# Changing a minibinder against the molybdopterin synthase sulfur carrier subunit

The target is the molybdopterin synthase sulfur carrier subunit from a Chloroflexota bacterium.

Target sequence: MRIKVRGFLTVREVLGGPKELTLEMNEATIAGLLRELSIQFGESFEKMFFDPESGVVNGQVAILVNGRHHSHLPDGLNTVLKDGDDVALFPPIAGG

Starting binder: MTAEEARRYRLQERTFDAADENHRKLRRLIERARERGNERIGAILARLTGEGQRLVNRLLAAVKANDDAETRRVLGELRELKRELARVDAAS

The predicted pose of the binder on its target:
Amino acid sequence: MRIKVRGFLTVREVLGGPKELTLEMNEATIAGLLRELSIQFGESFEKMFFDPESGVVNGQVAILVNGRHHSHLPDGLNTVLKDGDDVALFPPIAGG
Amino acid sequence: MTAEEARRYRLQERTFDAADENHRKLRRLIERARERGNERIGAILARLTGEGQRLVNRLLAAVKANDDAETRRVLGELRELKRELARVDAAS
């Protein structure tokens, strides 16, 4: 299946600069997509999206699937993506 | 997708694009000010970067809350920031 990925702000730079890219994956959750992007784009992506101590997704990032914030999806980061889904990624915003 | 969800998605897309456009413009202007040693313009751009970051924080909170009115307010402020960046561009 083909997933459209769009990184915004500093995420766009970490993904190499294009406004969007297409990822070919057999089956993926949102979390699986983030791990694949860490593999392809390396430590810069990983440090941005994953907490180095816990290994879980950074609570300060925003991930939208077809315009819906991941916190509004019933399965959250375990949401299974479908062919043609549009995943928008935003860098962590300082919360505090 | 309902018609209401489609409208929200479109509004959000316009707002995200506006934020990204300002971010990219700021980066280009900051690089140019640095190359030219223009410390005064550099300081103005640092302030505008902070304003842009605050707008992005508000945008993401509004999206998480499904608050379309706040998203529209942020879009308006991002357009104002775009105009201010254009003035700084012309002055530098």
């Amino acid at each position: 299946m083909r997933i459209k990925v769009r990184g915004f702000l500093t995420v766009r730079e970490v993904l190499g600069g294009p406004k969007e890219l297409t990822l070919e994956m057999n089956e993926a959750t949102i979390a699986g997509l983030l791990r694949e992007l860490s593999i392809q784009f390396g430590e810069s992506f990983e440090k941005m999206f994953f907490d180095p101590e816990s290994g879980v997704v950074n609570g300060q990032v925003a991930i939208l699937v077809n315009g819906r914030h991941h916190s509004h999806l019933p399965d959250g980061l375990n949401t299974v993506l479908k062919d043609g889904d549009d995943v928008a990624l935003f860098p962590p915003i300082a919360g505090g | 997708m309902t018609a209401e969800e489609a409208r929200r998605y479109r509004l959000q897309e316009r707002t995200f694009d506006a934020a990204d456009e300002n971010h990219r413009k700021l980066r280009r202007l900051i690089e140019r000010a640095r190359e030219r040693g223009n410390e005064r313009i550099g300081a103005i751009l640092a302030r505008l970067t902070g304003e842009g970051q605050r707008l992005v924080n508000r945008l993401l909170a509004a999206v998480k809350a499904n608050d379309d009115a706040e998203t529209r307010r942020v879009l308006g402020e991002l357009r104002e920031l775009k105009r201010e960046l254009a003035r700084v561009d012309a002055a530098s």

All structures and binding outcomes here are predicted by a model, and none is measured in an experiment.

Step 1. The Y9T variant is predicted to be a weaker binder than the template, meaning the best design so far, here the starting binder. Y9, on the binder's first helix, lies against target loop residues N66 and G67 and hydrogen-bonds to target D86. Threonine makes no lasting contact, probably because it is too short. The template keeps Y9.

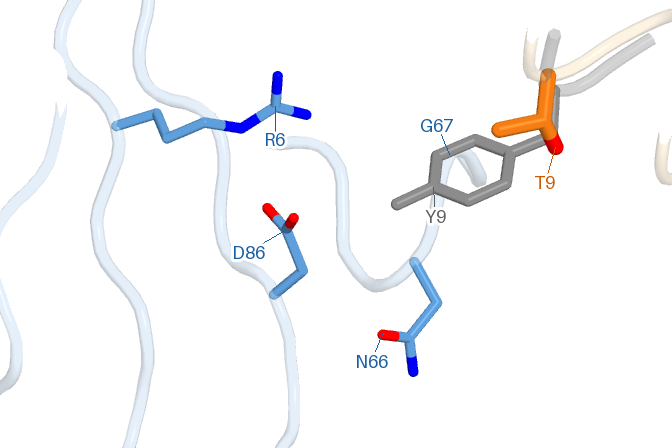
Y9T near target R6, N66, G67 and D86, with the old side chain gray, the new one orange and target residues blue. Here and below, any dashes link polar atoms that lie close in one sampled model; the text goes by what most predictions agree on, which may be fewer bonds.

Step 2. R27Y leaves the binder with lower predicted affinity. R27, on the first helix, rests against target E13 and forms a salt bridge with it. Tyrosine has no charge to offer and loses touch with the target, while binder H23 also loses its hydrogen bond to that glutamate. These losses seem to outweigh new contacts with target R6 elsewhere, and R27 stays.

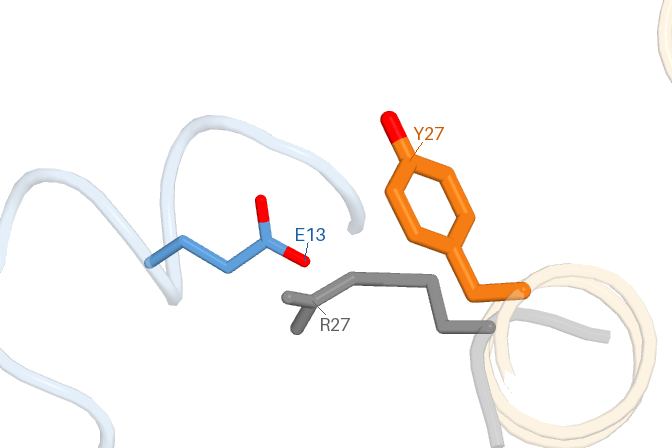
R27Y beside target E13.

Step 3. V56Y weakens predicted binding. V56, on the second helix, touches target L9. Tyrosine keeps that contact, reaches target P91 and hydrogen-bonds to its backbone, although binder Y9 loses its bond to target D86. The local contacts do not explain the decline, a reminder that a larger contact surface need not help. Valine is retained.

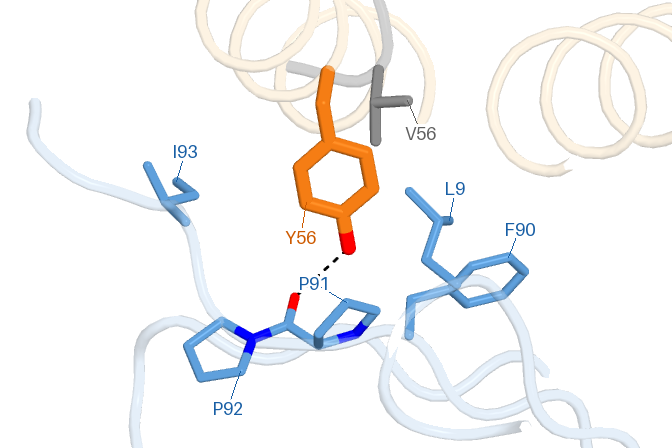
V56Y among target L9, F90, P91, P92 and I93.

Step 4. For the H23K variant, predicted affinity falls sharply relative to the template. H23, on the first helix, both leans on target L9 and hydrogen-bonds to target E13. With lysine, the model cannot place the binder reliably, so the new contacts are unknown. A compact ring may serve a greasy neighbor and a polar one together better than a flexible, charged chain can. H23 stays.

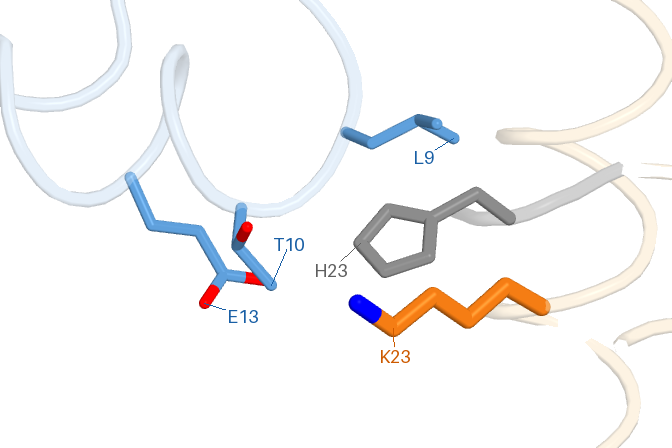
H23K near target L9, T10 and E13.

Step 5. Per the model, binding after D20Q moves upward. D20, on the first helix, touches target F8, hydrogen-bonds to the backbone of target L9 and forms a salt bridge with target R12. Glutamine keeps the backbone bond and lies against R12, giving up the salt bridge and the F8 contact; binder Y9 also lets go of target D86. A neutral amide may be cheaper than a carboxylate to shield from water beside these hydrophobic residues. D20Q enters the template.

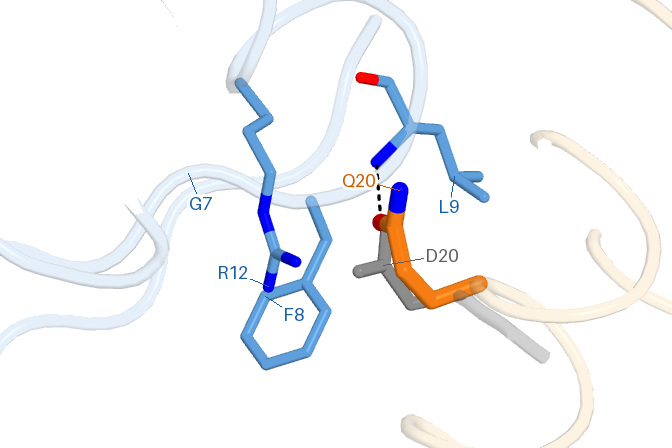
D20Q with target G7, F8, L9 and R12.

Step 6. The R24Q variant is predicted to be a stronger binder than the template. R24, one helical turn beyond Q20, puts its positive charge close to that of target R12. Glutamine only grazes R12, so the gain probably comes from relieving repulsion. The template now carries D20Q+R24Q.

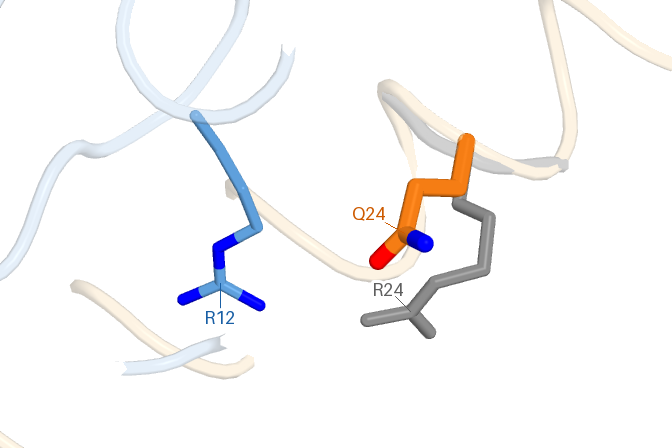
R24Q beside target R12.

Step 7. F16A leaves the binder much weaker in the prediction. F16, on the first helix, sits against a hydrophobic patch formed by target strand residues F8, L64 and F90. Alanine still touches both phenylalanines but misses L64, and binder H23 and R27 each lose an interaction with target E13. A methyl group probably leaves the patch poorly filled, and F16 is kept.

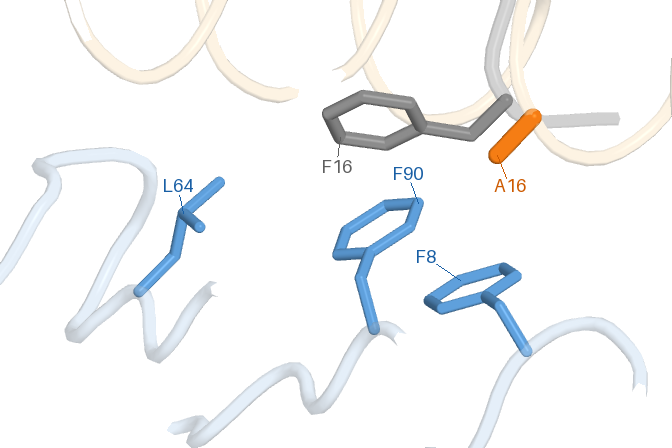
F16A facing target F8, L64 and F90.

Step 8. F16W greatly weakens modelled binding. Tryptophan is aromatic and larger than phenylalanine, yet like alanine it contacts target F8 and F90 while losing L64. With a smaller and a larger side chain both faring badly, the patch appears to select for shape as well as hydrophobicity. F16 remains.

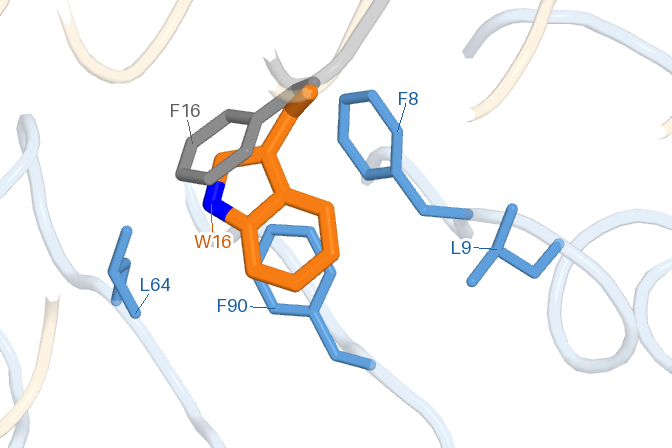
F16W among target F8, L9, L64 and F90.

Step 9. For the E13K variant, predicted affinity drops steeply. The binder's own E13, on the first helix, forms a salt bridge with target strand residue R6. Lysine hardly reaches R6, and the reversed charge presumably turns an attraction into a repulsion. The template keeps its glutamate.

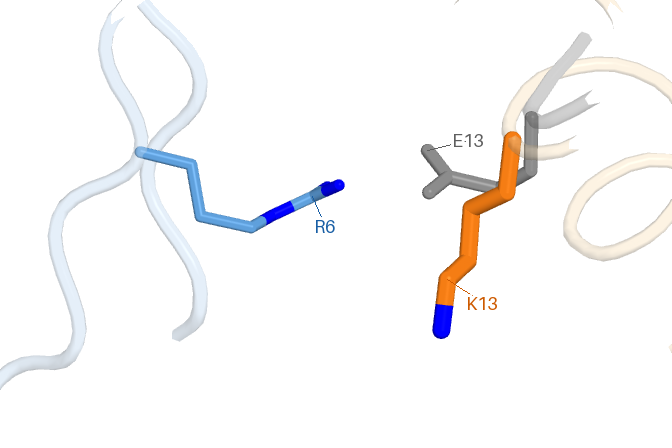
Binder change E13K beside target R6.

Step 10. Per the model, binding after V56A moves neither up nor down to any clear degree. Alanine only brushes target L9, where valine makes firmer contact, so that contact seems to contribute little. The position tolerates shrinking better than the enlargement in step 3. With no gain, V56 stays.

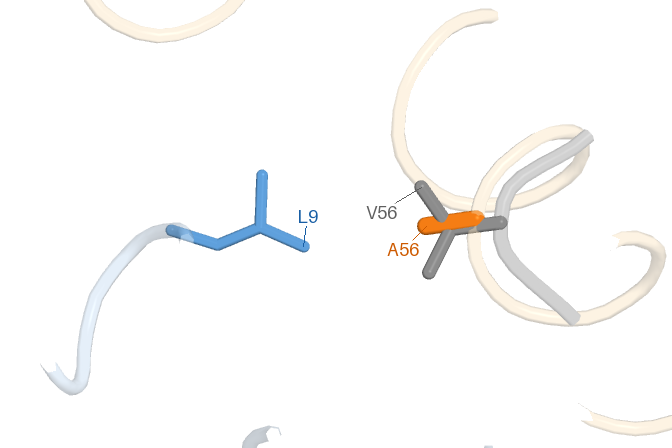
V56A beside target L9.

Step 11. The N66K variant is predicted to bind more strongly than the template. Binder residue 66, in the loop after the second helix, touches target H72 as either asparagine or lysine. Elsewhere, binder Q12 gains a hydrogen bond to the backbone of target G67, while binder V63 loses contact with target L64. A small shift in seating may be responsible, but the contacts do not settle the cause. The template becomes D20Q+R24Q+N66K.

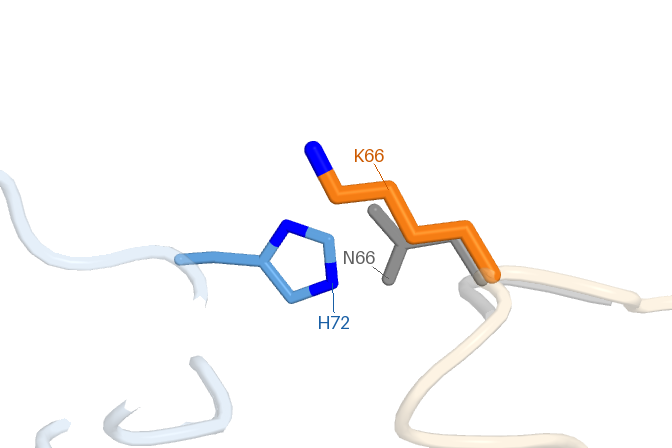
Binder change N66K beside target H72.

Step 12. N57K leaves the binder about equally good in the prediction. On the second helix, both asparagine and lysine lie against target I93, near the target's C-terminus. Binder V56 picks up a contact with I93 as binder L60 loses one, which looks like an even trade. N57 is kept.

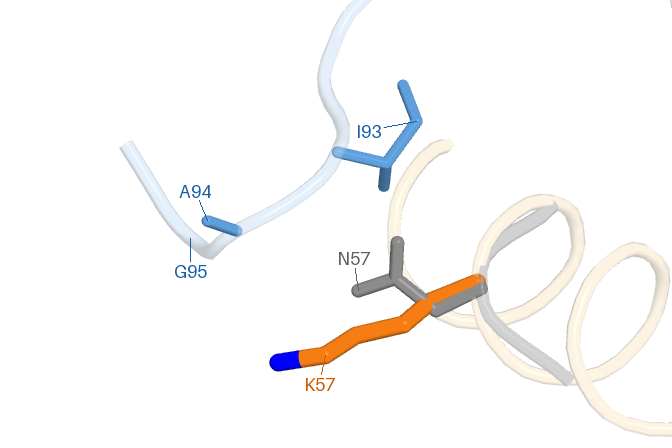
N57K near target I93, A94 and G95.

Step 13. F16R severely weakens predicted binding, and the model finds no dependable arrangement for the complex. Arginine would bring a charge into the hydrophobic patch of target F8, L64 and F90, where shedding its water is likely to be costly. The template again keeps F16.

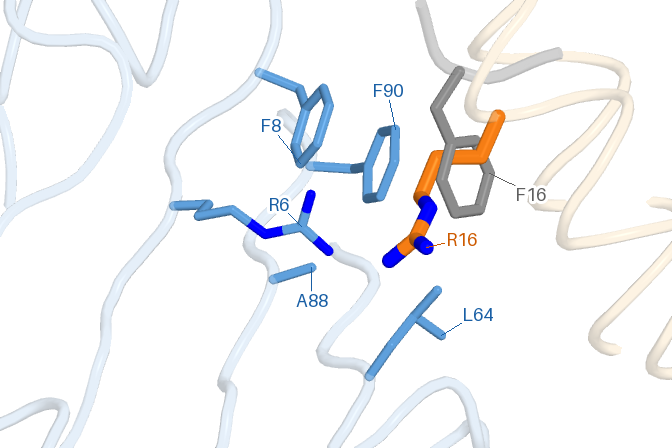
F16R with target R6, F8, L64, A88 and F90.

Step 14. For the R27E variant, computed affinity falls a long way. The salt bridge to target E13 gives way to two neighboring negative charges, and binder Q12 loses its bond to target G67. Neutral tyrosine brought a plain decline here and glutamate brings a large one, suggesting that repulsion adds to the cost of losing the bridge. R27 stays.

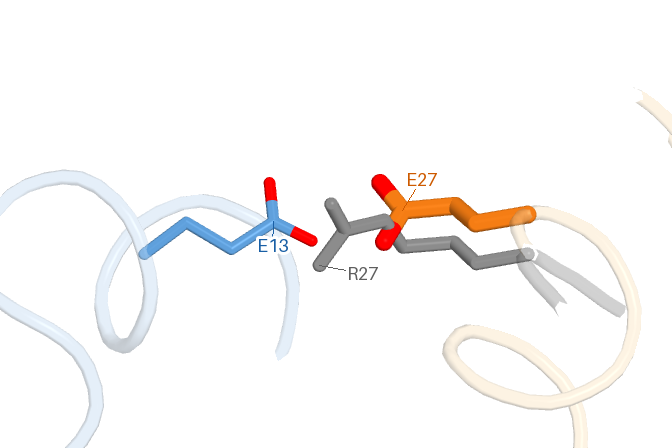
R27E beside target E13.

Step 15. Per the model, binding after I44R stays about where it is. Position 44 is on the second helix, away from the interface, and neither side chain makes a persistent contact with the target. That probably explains why so large a chemical change matters so little to predicted binding. I44 is retained.

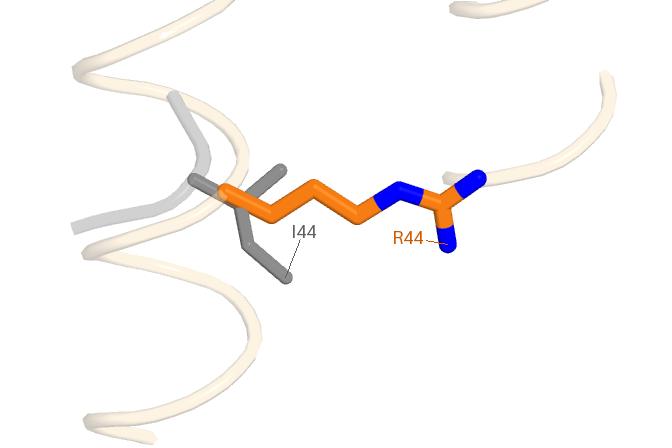
I44R, with no target residue close enough to be drawn.

Step 16. The Q20K variant is predicted to be a far weaker binder than the template, and its placement on the target is uncertain. Q20 hydrogen-bonds to the backbone of target L9 and rests against target R12. Lysine would bring a positive charge next to that arginine and, unlike aspartate or glutamine, has no side-chain oxygen to accept a hydrogen bond. Either could account for the drop. Q20 stays.

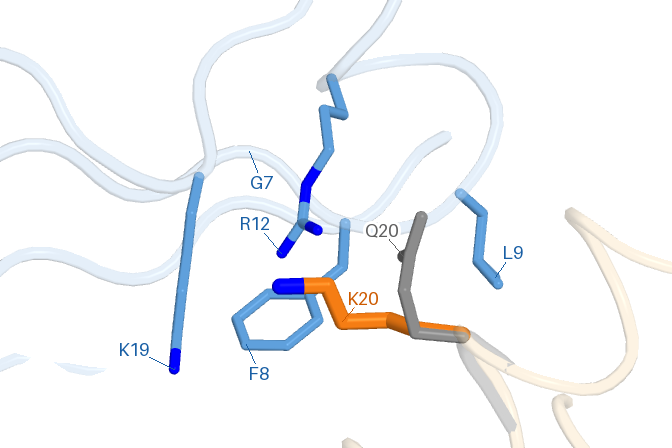
Q20K laid onto the earlier design's pose, with target G7, F8, L9, R12 and K19.

Step 17. E13Q leaves the binder weaker, according to the model. Glutamine is close to glutamate in shape but loses the salt bridge to target R6, making only glancing contact with R6 and D86. Binder Y9, Q20 and V63 pick up contacts without making up the difference. Together with the larger drop for lysine, this suggests that the negative charge itself matters. Binder E13 remains.

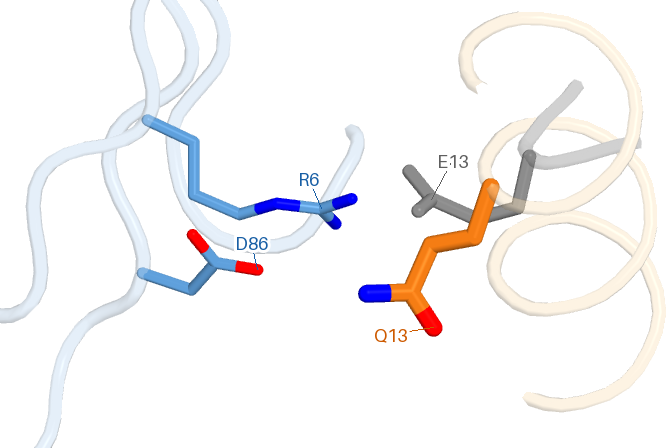
Binder change E13Q near target R6 and D86.

Step 18. Q24E has little or no effect on predicted binding. Glutamate forms a salt bridge with target R12, which glutamine only skims, while binder L60 loses contact with target I93. The bridge may barely repay the cost of displacing water, or the lost contact may offset it. Avoiding a positive charge here seems more useful than supplying a negative one, and Q24 is kept.

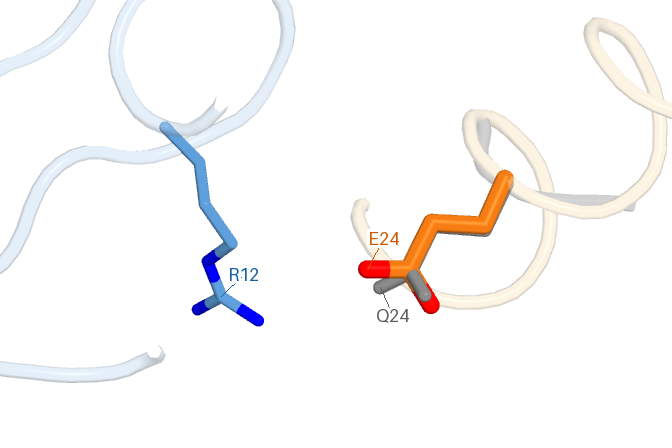
Q24E beside target R12.

The best design overall is D20Q+R24Q+N66K. It is predicted to bind far better than the starting binder, and the model is confident of its interface.

Final binder: MTAEEARRYRLQERTFDAAQENHQKLRRLIERARERGNERIGAILARLTGEGQRLVNRLLAAVKAKDDAETRRVLGELRELKRELARVDAAS

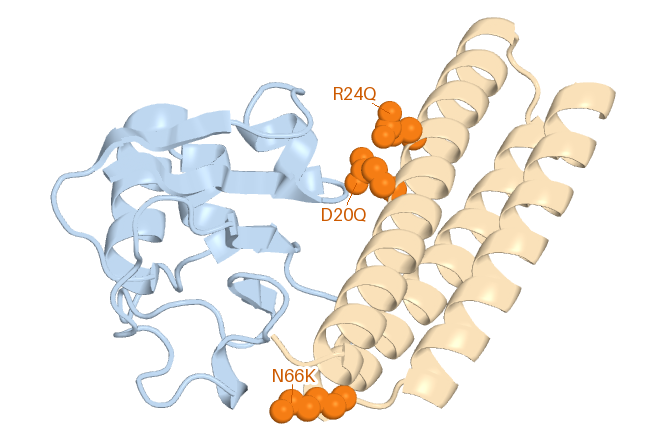
The whole final complex, with the target pale blue, the binder pale orange and the side chains that differ from the start as orange spheres.

For this target, the predictions favor a phenylalanine at binder position 16, fitted against target F8, L64 and F90, over a smaller, larger or charged residue. Along the same helix they favor tyrosine at 9 against target N66 and G67, and histidine at 23 between target L9 and E13. Two charge pairs appear important: binder E13 with target R6, and binder R27 with target E13. Neutralizing either binder residue weakens predicted binding, and reversing its charge costs much more.

Near target R12, the predictions favor keeping positive charge away, with glutamine at binder position 20 to bond to the target's L9 backbone and glutamine or glutamate at 24. Lysine is preferred to asparagine at 66, beside target H72. The second helix is more tolerant where tested: 56 accepts valine or alanine, though tyrosine is best avoided, and the changes at 44 and 57 make little difference. Binder L60, against target A62, F90 and I93, and K64, against target H69 and H72, also form part of the modelled interface, but their preferences remain untested.